Mutations of a nanobody at the tryptophan strand of a GrpB family protein

Two adjacent tryptophans, flanked by tyrosines on an exposed β-strand, mark the most distinctive part of this site. They belong to a GrpB family protein from Chloroflexi bacterium RBG_13_46_14, and the binder is a nanobody. Structures and binding effects alike are computed here, not measured, so whether any of these designs really binds is unknown.

Target sequence: MLVDYDPAWPDRFDEMAAWLRNTISPEIALRIEHYGSTAISGLPAKPIIDILMEVPSFYEARRNLIPLFNKPECEYWWYDEHMVFIIRDKSMGVRTHHIHVAPKDHRVWEGLAFRDYLRTHPGEAQRYAALKHELAELHGNDREAYTDLKTDFVREITDKALQHHG

Starting nanobody, the first parent sequence: QVQLVESGGGLVQPGGSLRLSCAASGFTLSNYLMSWVRQAPGEGFEWVSSISKDGTTYDGDSAKGRFTTSRDDAKNTLYLQMSNLQPEDTGVYYCATTVDTGYYPEPDSWGQGTQVTVSS

Computed backbone of the complex, before any changes:
Amino acid sequence: MLVDYDPAWPDRFDEMAAWLRNTISPEIALRIEHYGSTAISGLPAKPIIDILMEVPSFYEARRNLIPLFNKPECEYWWYDEHMVFIIRDKSMGVRTHHIHVAPKDHRVWEGLAFRDYLRTHPGEAQRYAALKHELAELHGNDREAYTDLKTDFVREITDKALQHHG
Amino acid sequence: QVQLVESGGGLVQPGGSLRLSCAASGFTLSNYLMSWVRQAPGEGFEWVSSISKDGTTYDGDSAKGRFTTSRDDAKNTLYLQMSNLQPEDTGVYYCATTVDTGYYPEPDSWGQGTQVTVSS
């Protein structure tokens, strides 16, 4: 469910990031970044905090993180070299955090360029917000077609961001 | 309304086989990355396998060499063929959708699950 930006979202990120730092060896949990739409001030999003954490390798991640998150309120997903741990609220069962895990050279890090670009380009952030609102009102096949437009927007902005930085 | 209904679970002896089904309604299954996920008692949810829009399959370590994911587009149904089942495969098995957001998959919806019990 799409909601208006909540200024508490950075605090929720900080809380989980602190827990990750206190629980996981600093040799494993390297970089930790607030990721996704909740990392962009003013942007409506699902109230799920996306986090991107750097690990030295997926081998080390499997050894150290899968056992840590093997709890009834957690999910482990692996797809096409994309590792995600999902945290659910124990009482309500709703998802609260997505912890994306990758080594430094993984394509998922391009999402930070997307984040940084929208943080400094409010007109583009407003365009993205409009697409998210339209998607939230759609169902079935109409929703699928609009999802393609959202995907195209994400790719467009990411390409612009990577060109400007590098 | 999007609905996923798993079936085909049951009790099986170690070394045995089961075929799980996931009937989808309210959407076209082949337009999504579809996944199987399982949960053993007292443990977290573990990704088992996926099948992409183009039919490419991806297997987790627990599934590799023993499980085969497939789909029947005419029946809008996802399948998991499991062989050489062991007690550690016991759990509730769910099918789920994932939406590609451009550069990472986002988990979305899943069903009620079907129980698989491997016991001698």
């Amino acid at each position: 469910m799409l909601v208006d930006y909540d200024p508490a979202w950075p605090d929720r990120f900080d809380e989980m990031a602190a827990w990750l730092r206190n629980t996981i060896s600093p040799e494993i949990a390297l970089r930790i970044e607030h990721y996704g739409s909740t990392a962009i001030s003013g942007l409506p999003a699902k109230p799920i905090i996306d986090i991107l954490m750097e690990v030295p390798s997926f081998y080390e991640a499997r050894r150290n993180l899968i056992p840590l998150f093997n709890k009834p309120e957690c999910e482990y997903w692996w797809y096409d070299e994309h590792m995600v741990f999902i945290i659910r609220d124990k009482s309500m069962g709703v998802r609260t955090h997505h912890i994306h895990v990758a080594p430094k050279d993984h394509r998922v890090w391009e999402g930070l360029a997307f984040r940084d670009y929208l943080r400094t380009h409010p007109g583009e952030a407003q365009r993205y917000a409009a697409l998210k609102h339209e998607l939230a009102e759609l169902h079935g096949n109409d929703r699928e077609a609009y999802t393609d437009l959202k995907t195209d927007f994400v790719r467009e902005i990411t390409d612009k961001a990577l060109q400007h930085h590098g | 309304q999007v609905q996923l209904v798993e079936s085909g679970g049951g009790l099986v002896q170690p070394g045995g086989s089961l075929r799980l089904s996931c009937a989808a309604s309210g959407f076209t299954l082949s337009n999504y990355l579809m996944s199987w996920v399982r949960q053993a008692p007292g443990e977290g949810f573990e990704w088992v396998s996926s099948i992409s829009k183009d039919g490419t399959t991806y297997d987790g370590d627990s599934a590799k060499g023993r499980f085969t994911t497939s789909r029947d587009d005419a029946k809008n149904t996802l399948y998991l063929q499991m062989s050489n089942l062991q007690p550690e495969d016991t759990g509730v098995y769910y099918c789920a959708t994932t939406v590609d957001t451009g550069y990472y998959p986002e988990p979305d919806s899943w069903g009620q699950g079907t129980q698989v019990t491997v016991s001698s």

Numbering runs sequentially along each chain and follows no antibody scheme. All mutations are in the nanobody. In the starting model, the backbone of nanobody Phe45 and Trp47 pairs with the target strand at Cys74 and Tyr76, and Trp47 also covers target Trp77 and Trp78. Nanobody Ser35, Val37, Pro107 and Trp110 rest against target Trp77. Elsewhere the third binding loop (CDR3) reaches target Lys46, the histidines His82 and His100, and a helix containing Thr147, Thr151 and Val154.

1. The first mutant combines four mutations: tyrosine 32 to leucine and leucine 33 to phenylalanine in CDR1, and aspartate 100 to tryptophan and tyrosine 103 to lysine in CDR3. In the parent sequence, Leu33 packs against target Tyr79 and Tyr103 against target Gly111 and Val154, while Tyr32 and Asp100 only graze Glu144 and Thr151. Predicted affinity decreases, and the parent sequence stands. The nanobody shifts in the model: Phe33 now lies against target Glu144, Leu32 finds no steady partner, and the backbones of Trp100 and Lys103 hydrogen-bond to target Arg143 and Tyr79. Exchanging an aromatic neighbor for an acidic one probably suits residue 33 poorly, though the four effects cannot be separated.

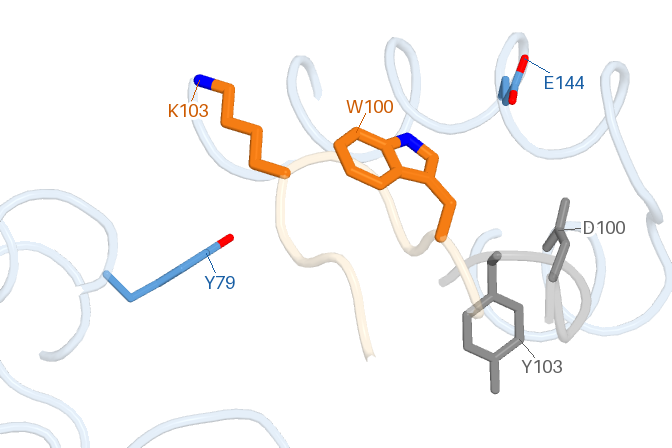
Close-up of tyrosine 103 to lysine and aspartate 100 to tryptophan near target Tyr79 and Glu144, with old side chains gray, new ones orange, target residues blue, and the old binder laid onto the new pose. The close-ups each come from a single predicted structure, whose polar contacts are dashed; the text follows the consensus of the predictions, so the two can differ.

2. Four CDR1 mutations come together here: threonine 28 to arginine, asparagine 31 to arginine, tyrosine 32 to asparagine and serine 35 to tryptophan. Ser35 packs against target Trp77, Asn31 and Tyr32 lightly touch target Glu144, and Thr28 has no steady contact. The modelled interface deteriorates greatly, so none of the four is kept. Arg31 does form salt bridges with target Glu144 and Asp148, and Trp35 packs on Trp77 and Tyr79 while its side chain hydrogen-bonds to the backbone of Trp78. However, the nanobody shifts, and its framework loses contacts with target Asn70 and Cys74. A likely reason is that the large tryptophan does not fit where a small serine sat.

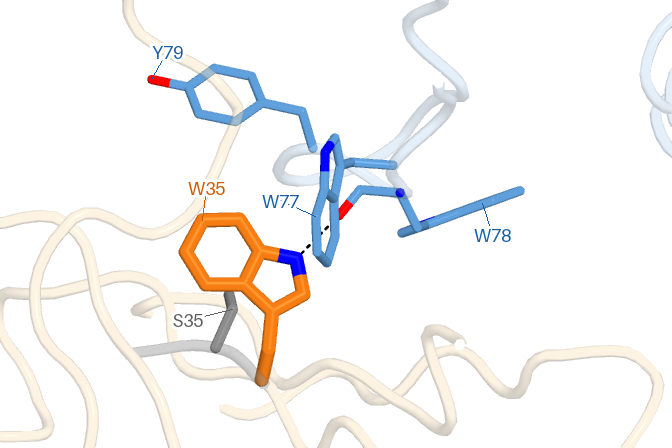
Close-up of serine 35 to tryptophan with target Trp77, Trp78 and Tyr79.

3. This mutant has a single mutation in CDR3, valine 99 to leucine. Val99 makes only slight contact with target Thr147. Predicted affinity is about the same, and valine stays in the parent sequence. Leu99 packs more fully on Thr147, and nearby nanobody residues gain contacts with target Asn141, Thr158 and Tyr79, but Tyr58 lets go of Tyr79. These gains and losses may roughly cancel.

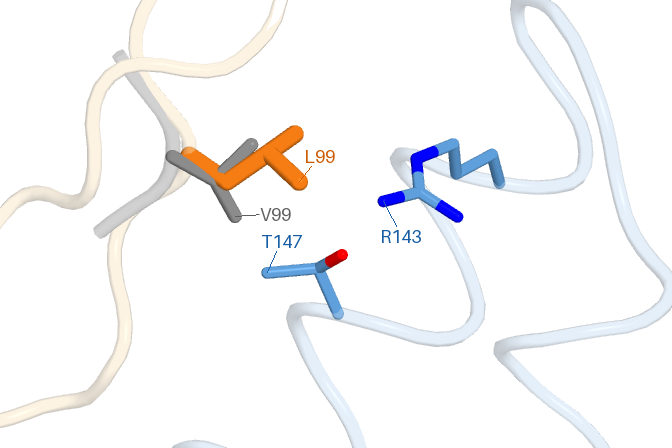
Close-up of valine 99 to leucine with target Arg143 and Thr147.

4. Next, aspartate 108 in CDR3 is mutated to asparagine, removing a negative charge that lies loosely near target Arg143. The calculation neither favors nor disfavors the change, and the aspartate remains. Asn108 has no steady contact with the target. Since the original contact was already weak, losing the charge probably costs little.

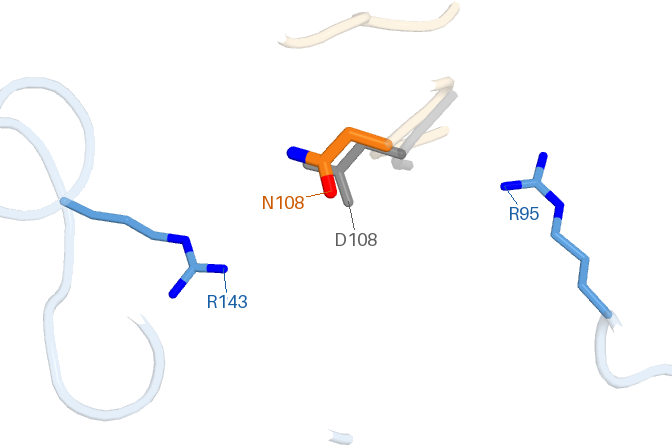
Close-up of aspartate 108 to asparagine with target Arg95 and Arg143.

5. In CDR1, leucine 33 to tyrosine replaces an aliphatic side chain that packs on target Tyr79. Predicted affinity increases, and Tyr33 enters the parent sequence. The new side chain still packs on Tyr79 and also hydrogen-bonds to the backbone of target Trp78 and Asp80. An aromatic ring with a polar hydroxyl plausibly suits this mixed surface better than leucine does.

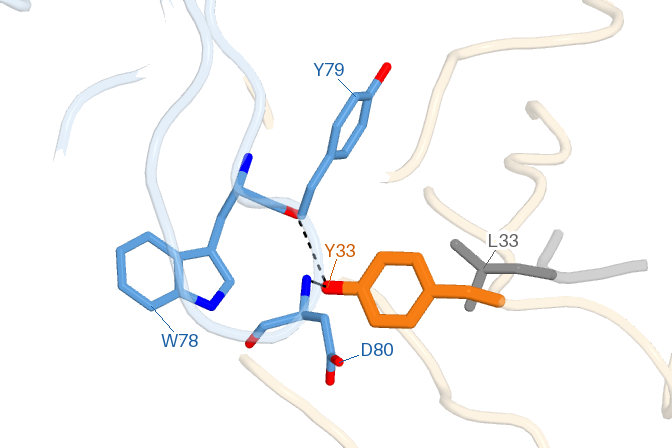
Close-up of leucine 33 to tyrosine with target Trp78, Tyr79 and Asp80.

6. With Tyr33 in place, the following mutant changes tyrosine 32 to aspartate, tyrosine 33 to tryptophan, serine 50 to valine (CDR2) and tyrosine 103 to histidine. Beforehand, Tyr32 hydrogen-bonds to target Glu144, Tyr33 makes the contacts just described, Ser50 brushes Trp78, and Tyr103 packs around Val154 and hydrogen-bonds to Thr158. Predicted affinity is far lower, and the parent sequence is retained. The nanobody shifts again. Asp32 loses its partner, Trp33 keeps only the packing on Tyr79, Val50 gains Tyr79, and His103 is left with a backbone hydrogen bond to His82. Placing an acid at position 32, near acidic Glu144, is one likely problem among several possible ones.

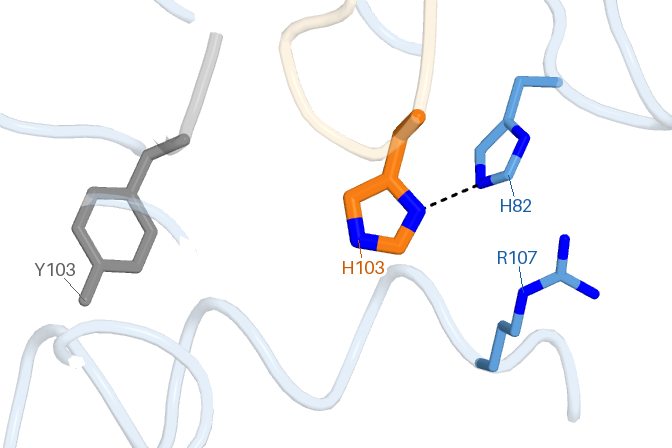
Close-up of tyrosine 103 to histidine with target His82 and Arg107, the old binder laid onto the new pose.

7. Proline 107 to threonine is a lone mutation in CDR3. The proline packs against target Trp77, Tyr79, Ile86 and Arg95. Predicted affinity is lower with threonine, and proline is kept. Thr107 merely skims Trp77 and Arg95. The smaller nonpolar surface of threonine likely accounts for part of the loss.

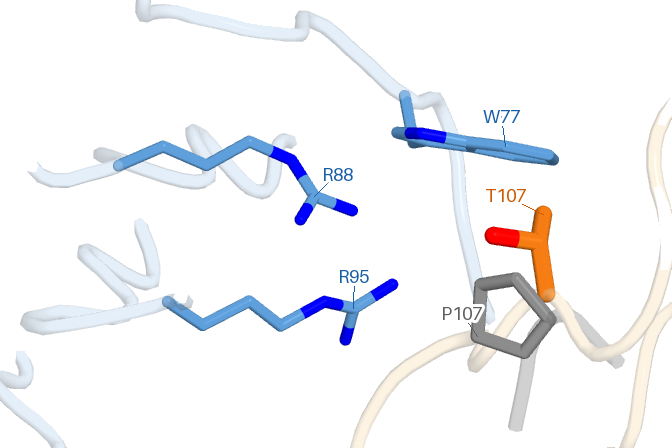
Close-up of proline 107 to threonine with target Trp77, Arg88 and Arg95, the old binder laid onto the new pose.

8. Position 108 is mutated again, this time aspartate 108 to tyrosine; the aspartate still lies loosely near target Arg143. The predicted affinity hardly moves, and aspartate stays. Tyr108 finds no steady contact despite its size, and neighboring Pro107 loses target Ile86. The side chain probably points to little that an aromatic ring could use.

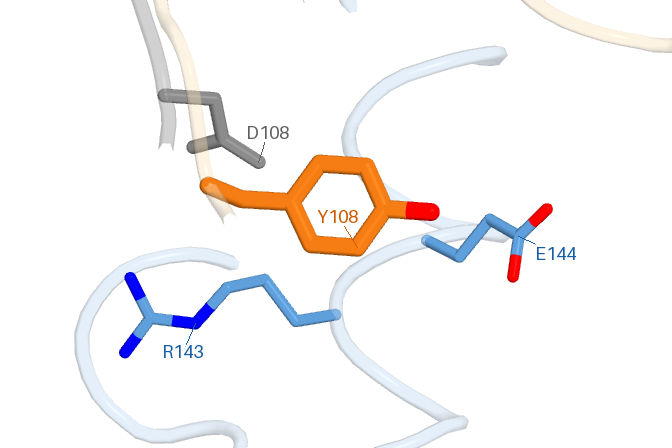
Close-up of aspartate 108 to tyrosine with target Arg143 and Glu144.

9. Glycine 102 to valine gives a side chain to a CDR3 position that barely meets target Thr151. The modelled interface neither improves nor deteriorates, and glycine remains. Val102 does pack on target Thr151 and Arg155, yet this extra contact brings no computed gain, and the contacts do not show why.

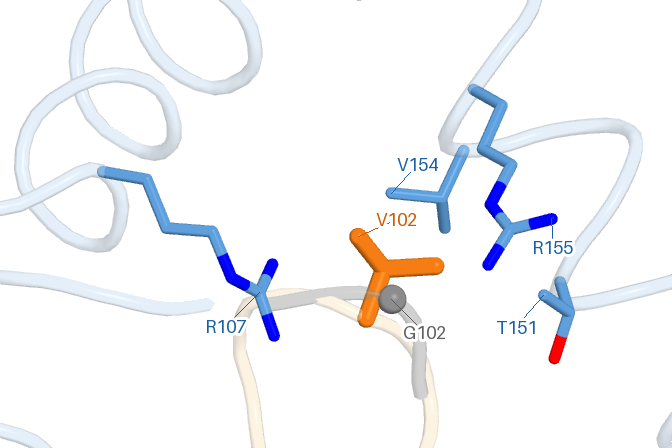
Close-up of glycine 102 to valine with target Arg107, Thr151, Val154 and Arg155.

10. Four mutations are joined in this mutant: phenylalanine 27 to valine in CDR1, and valine 99 to leucine, glycine 102 to leucine and tyrosine 103 to phenylalanine in CDR3. Phe27 and Gly102 barely touch the target, Val99 packs on Thr147, and Tyr103 packs around Val154 and hydrogen-bonds to Thr158. The combination is favored by the calculation, and all four mutations join Tyr33 in the parent sequence. Leu99 keeps Thr147, while Leu102 and Phe103 both pack on target Val154; the hydrogen bond to Thr158 is gone and Val27 has no steady contact. Nonpolar side chains around a valine are a reasonable match, but the gain belongs to the set and not to any one member.

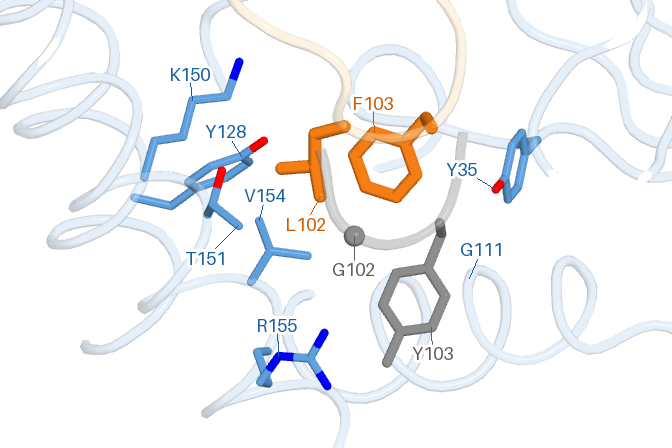
Close-up of tyrosine 103 to phenylalanine and glycine 102 to leucine with target Tyr35, Gly111, Tyr128, Lys150, Thr151, Val154 and Arg155.

11. Two of those positions now revert, leucine 99 to valine and leucine 102 to glycine, together with threonine 56 to serine in CDR2 and glutamate 106 to arginine in CDR3. Leu99 packs on target Thr147, Leu102 on Val154, Glu106 forms a salt bridge with Lys46, and Thr56 touches nothing steadily. Predicted affinity decreases sharply, and the parent sequence is unchanged. Val99 loses its steady contact, Gly102 only grazes Arg107 and Thr151, and Arg106 sits close to the like-charged Lys46. Repulsion there and lost nonpolar packing are both plausible causes.

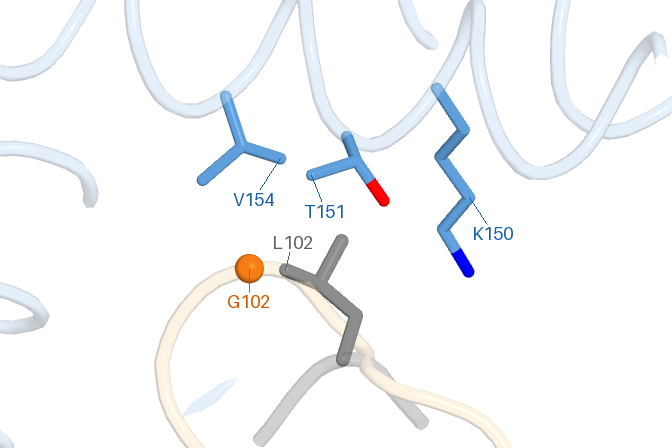
Close-up of leucine 102 to glycine with target Lys150, Thr151 and Val154.

12. Glutamate 106 to alanine tests the same CDR3 position alone, removing the salt bridge to target Lys46. Predicted affinity stays level, and glutamate is retained. Ala106 lies lightly near target Tyr79, Arg95 and His98. On balance, the charge pair seems to contribute little in the model.

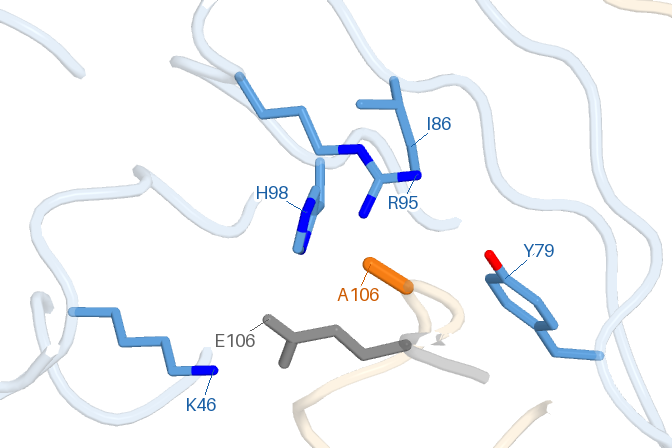
Close-up of glutamate 106 to alanine with target Lys46, Tyr79, Ile86, Arg95 and His98.

13. The next mutant changes tyrosine 33 to lysine, leucine 99 to phenylalanine, aspartate 100 to serine and proline 105 to asparagine. Tyr33 and Pro105 pack on target Tyr79, Leu99 packs on Thr147, and Asp100 barely touches that same threonine. The calculation disfavors the set, which is dropped. Lys33 forms a salt bridge with target Asp80 but no longer packs on Tyr79. Phe99 still covers Thr147, Ser100 remains peripheral, and Asn105 keeps Tyr79 and adds a backbone hydrogen bond to it. The lost aromatic contact at position 33 may matter most, though the mutations are not separated.

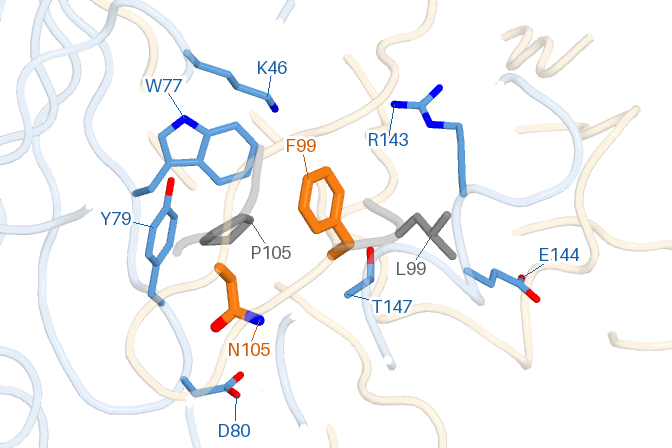
Close-up of proline 105 to asparagine and leucine 99 to phenylalanine with target Lys46, Trp77, Tyr79, Asp80, Arg143, Glu144 and Thr147.

14. Leucine 99 to aspartate puts a charge where a nonpolar side chain packs on target Thr147. Predicted affinity falls, and leucine stays. Asp99 only skims target Lys150, without a steady salt bridge. The acid has probably given up nonpolar packing for very little in return.

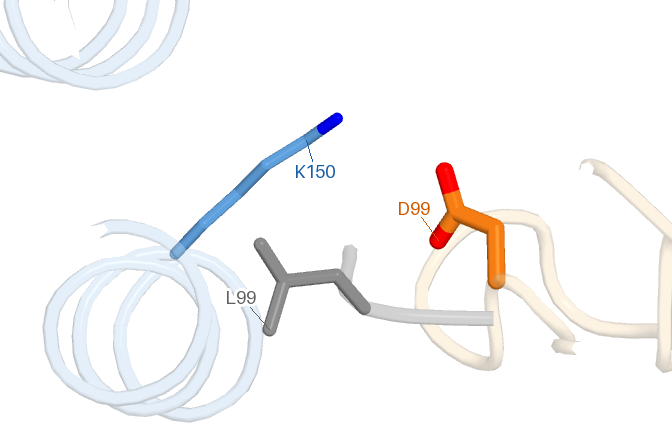
Close-up of leucine 99 to aspartate with target Lys150, the old binder laid onto the new pose.

15. Threonine 101 to aspartate introduces an acid in CDR3 at a residue that barely touches target Tyr79. No clear change in predicted affinity follows, and threonine is kept. Asp101 does form a salt bridge with target Lys150, and nanobody Asn31 gains a hydrogen bond to Glu144. As at position 106, an added charge pair appears to be worth little overall.

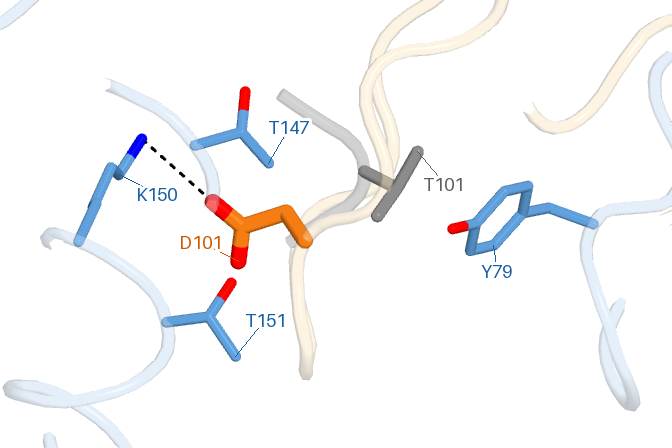
Close-up of threonine 101 to aspartate with target Tyr79, Thr147, Lys150 and Thr151.

16. Glutamate 106 to aspartate keeps the negative charge facing target Lys46 but shortens the side chain. The modelled interface deteriorates, and glutamate remains in the parent sequence. Asp106 still forms the salt bridge, and Asn31 even gains packing on target Glu144. The contacts do not explain the loss, particularly as alanine was tolerated here.

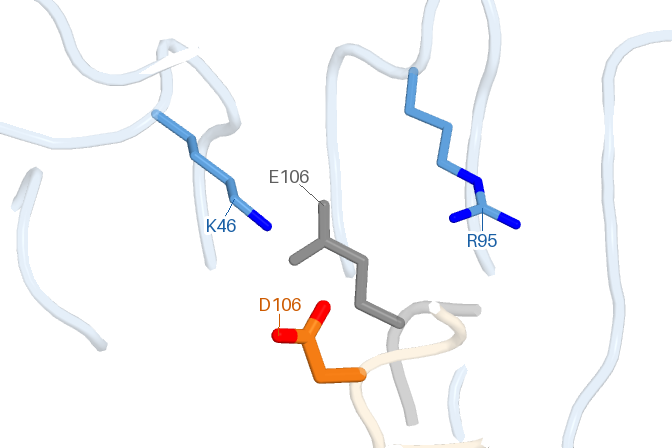
Close-up of glutamate 106 to aspartate with target Lys46 and Arg95.

17. Leucine 99 to valine now stands alone, trimming the side chain that packs on target Thr147. Predicted affinity is lower, and leucine is retained. Val99 still packs on Thr147 and gains a backbone hydrogen bond to target Tyr79. The smaller nonpolar side chain may fill the space less well, but the listed contacts alone would not have foretold the decrease.

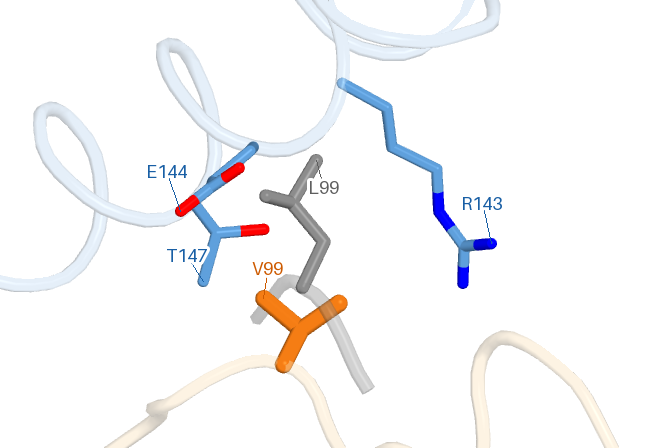
Close-up of leucine 99 to valine with target Arg143, Glu144 and Thr147.

18. The last mutant combines leucine 102 to isoleucine, tyrosine 104 to phenylalanine, proline 107 to aspartate and aspartate 108 to leucine. In the parent sequence these residues meet, in turn, target Val154, His100, Trp77 and, through a salt bridge, Arg143. Predicted affinity is much the same, and the parent sequence stands. Ile102 keeps Val154 and adds Thr151, and Phe104 moves into a group including Trp77, Tyr79 and Ile86. Asp107 takes over the salt bridge to Arg143 while Leu108 packs on Trp77. The charged and nonpolar roles of 107 and 108 have in effect changed places, which may be why the balance holds.

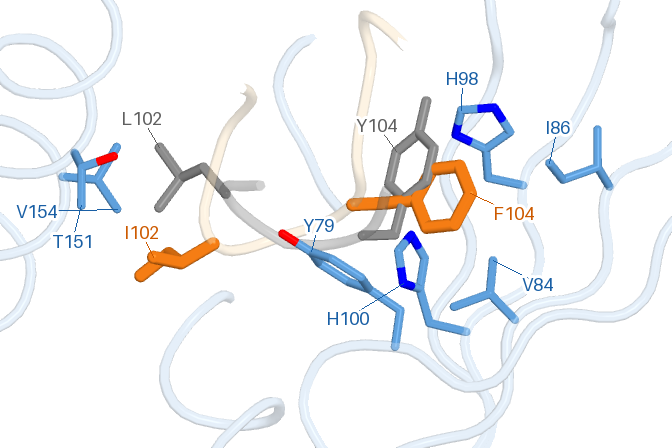
Close-up of tyrosine 104 to phenylalanine and leucine 102 to isoleucine with target Tyr79, Val84, Ile86, His98, His100, Thr151 and Val154.

The overall best is therefore the parent sequence that emerged from the tenth mutant. It differs from the start by valine 27, tyrosine 33, leucine 99, leucine 102 and phenylalanine 103, and its predicted affinity is higher than that of the start.

Final nanobody: QVQLVESGGGLVQPGGSLRLSCAASGVTLSNYYMSWVRQAPGEGFEWVSSISKDGTTYDGDSAKGRFTTSRDDAKNTLYLQMSNLQPEDTGVYYCATTLDTLFYPEPDSWGQGTQVTVSS

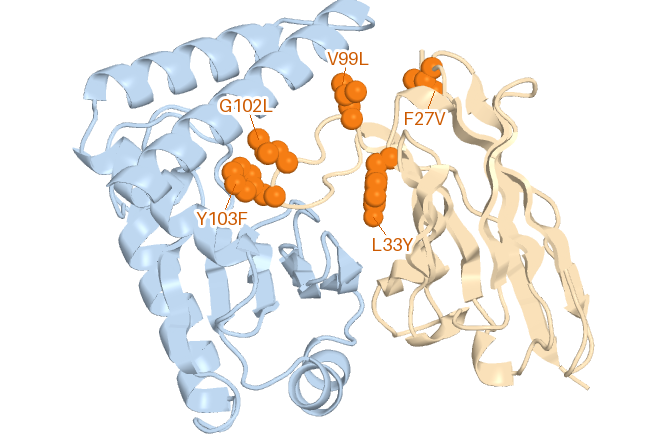
The whole final complex, with the target pale blue, the nanobody pale orange, and the side chains that differ from the start shown as orange spheres.

What this target wants, as far as the predictions show, is first a nanobody framework that lies along its tryptophan strand. Phe45 and Trp47 pair with target Cys74 and Tyr76 through their backbones, and Ser35, Val37 and Trp110 rest on target Trp77. The one mutant with a bulky side chain at position 35 loses part of this framework contact, although three other mutations accompany it.

At position 33, the predictions favor tyrosine against target Tyr79. It improves on leucine when tested alone, while phenylalanine, tryptophan and lysine appear only in mutants that fare worse. The hydrogen bonds first seen with Tyr33 are absent from the final model, so packing may be its more dependable role.

Facing the target helix, leucine is favored at 99 in the final sequence, where valine and aspartate each lower predicted affinity. In the starting sequence, leucine and valine were equivalent there, so the preference depends on context. Leucine at 102 and phenylalanine at 103 suit target Val154, but their benefit was seen only in combination.

Proline at 107 is preferred to threonine, yet aspartate is tolerated there when leucine occupies 108. Position 108 itself is permissive. Salt bridges deserve caution: those to target Lys46 and Lys150 bring no clear computed gain. The predictions advise against aspartate at 106 or 99, and give reason to avoid arginine near Lys46 and an acid near Glu144, though these last two were seen only among other mutations.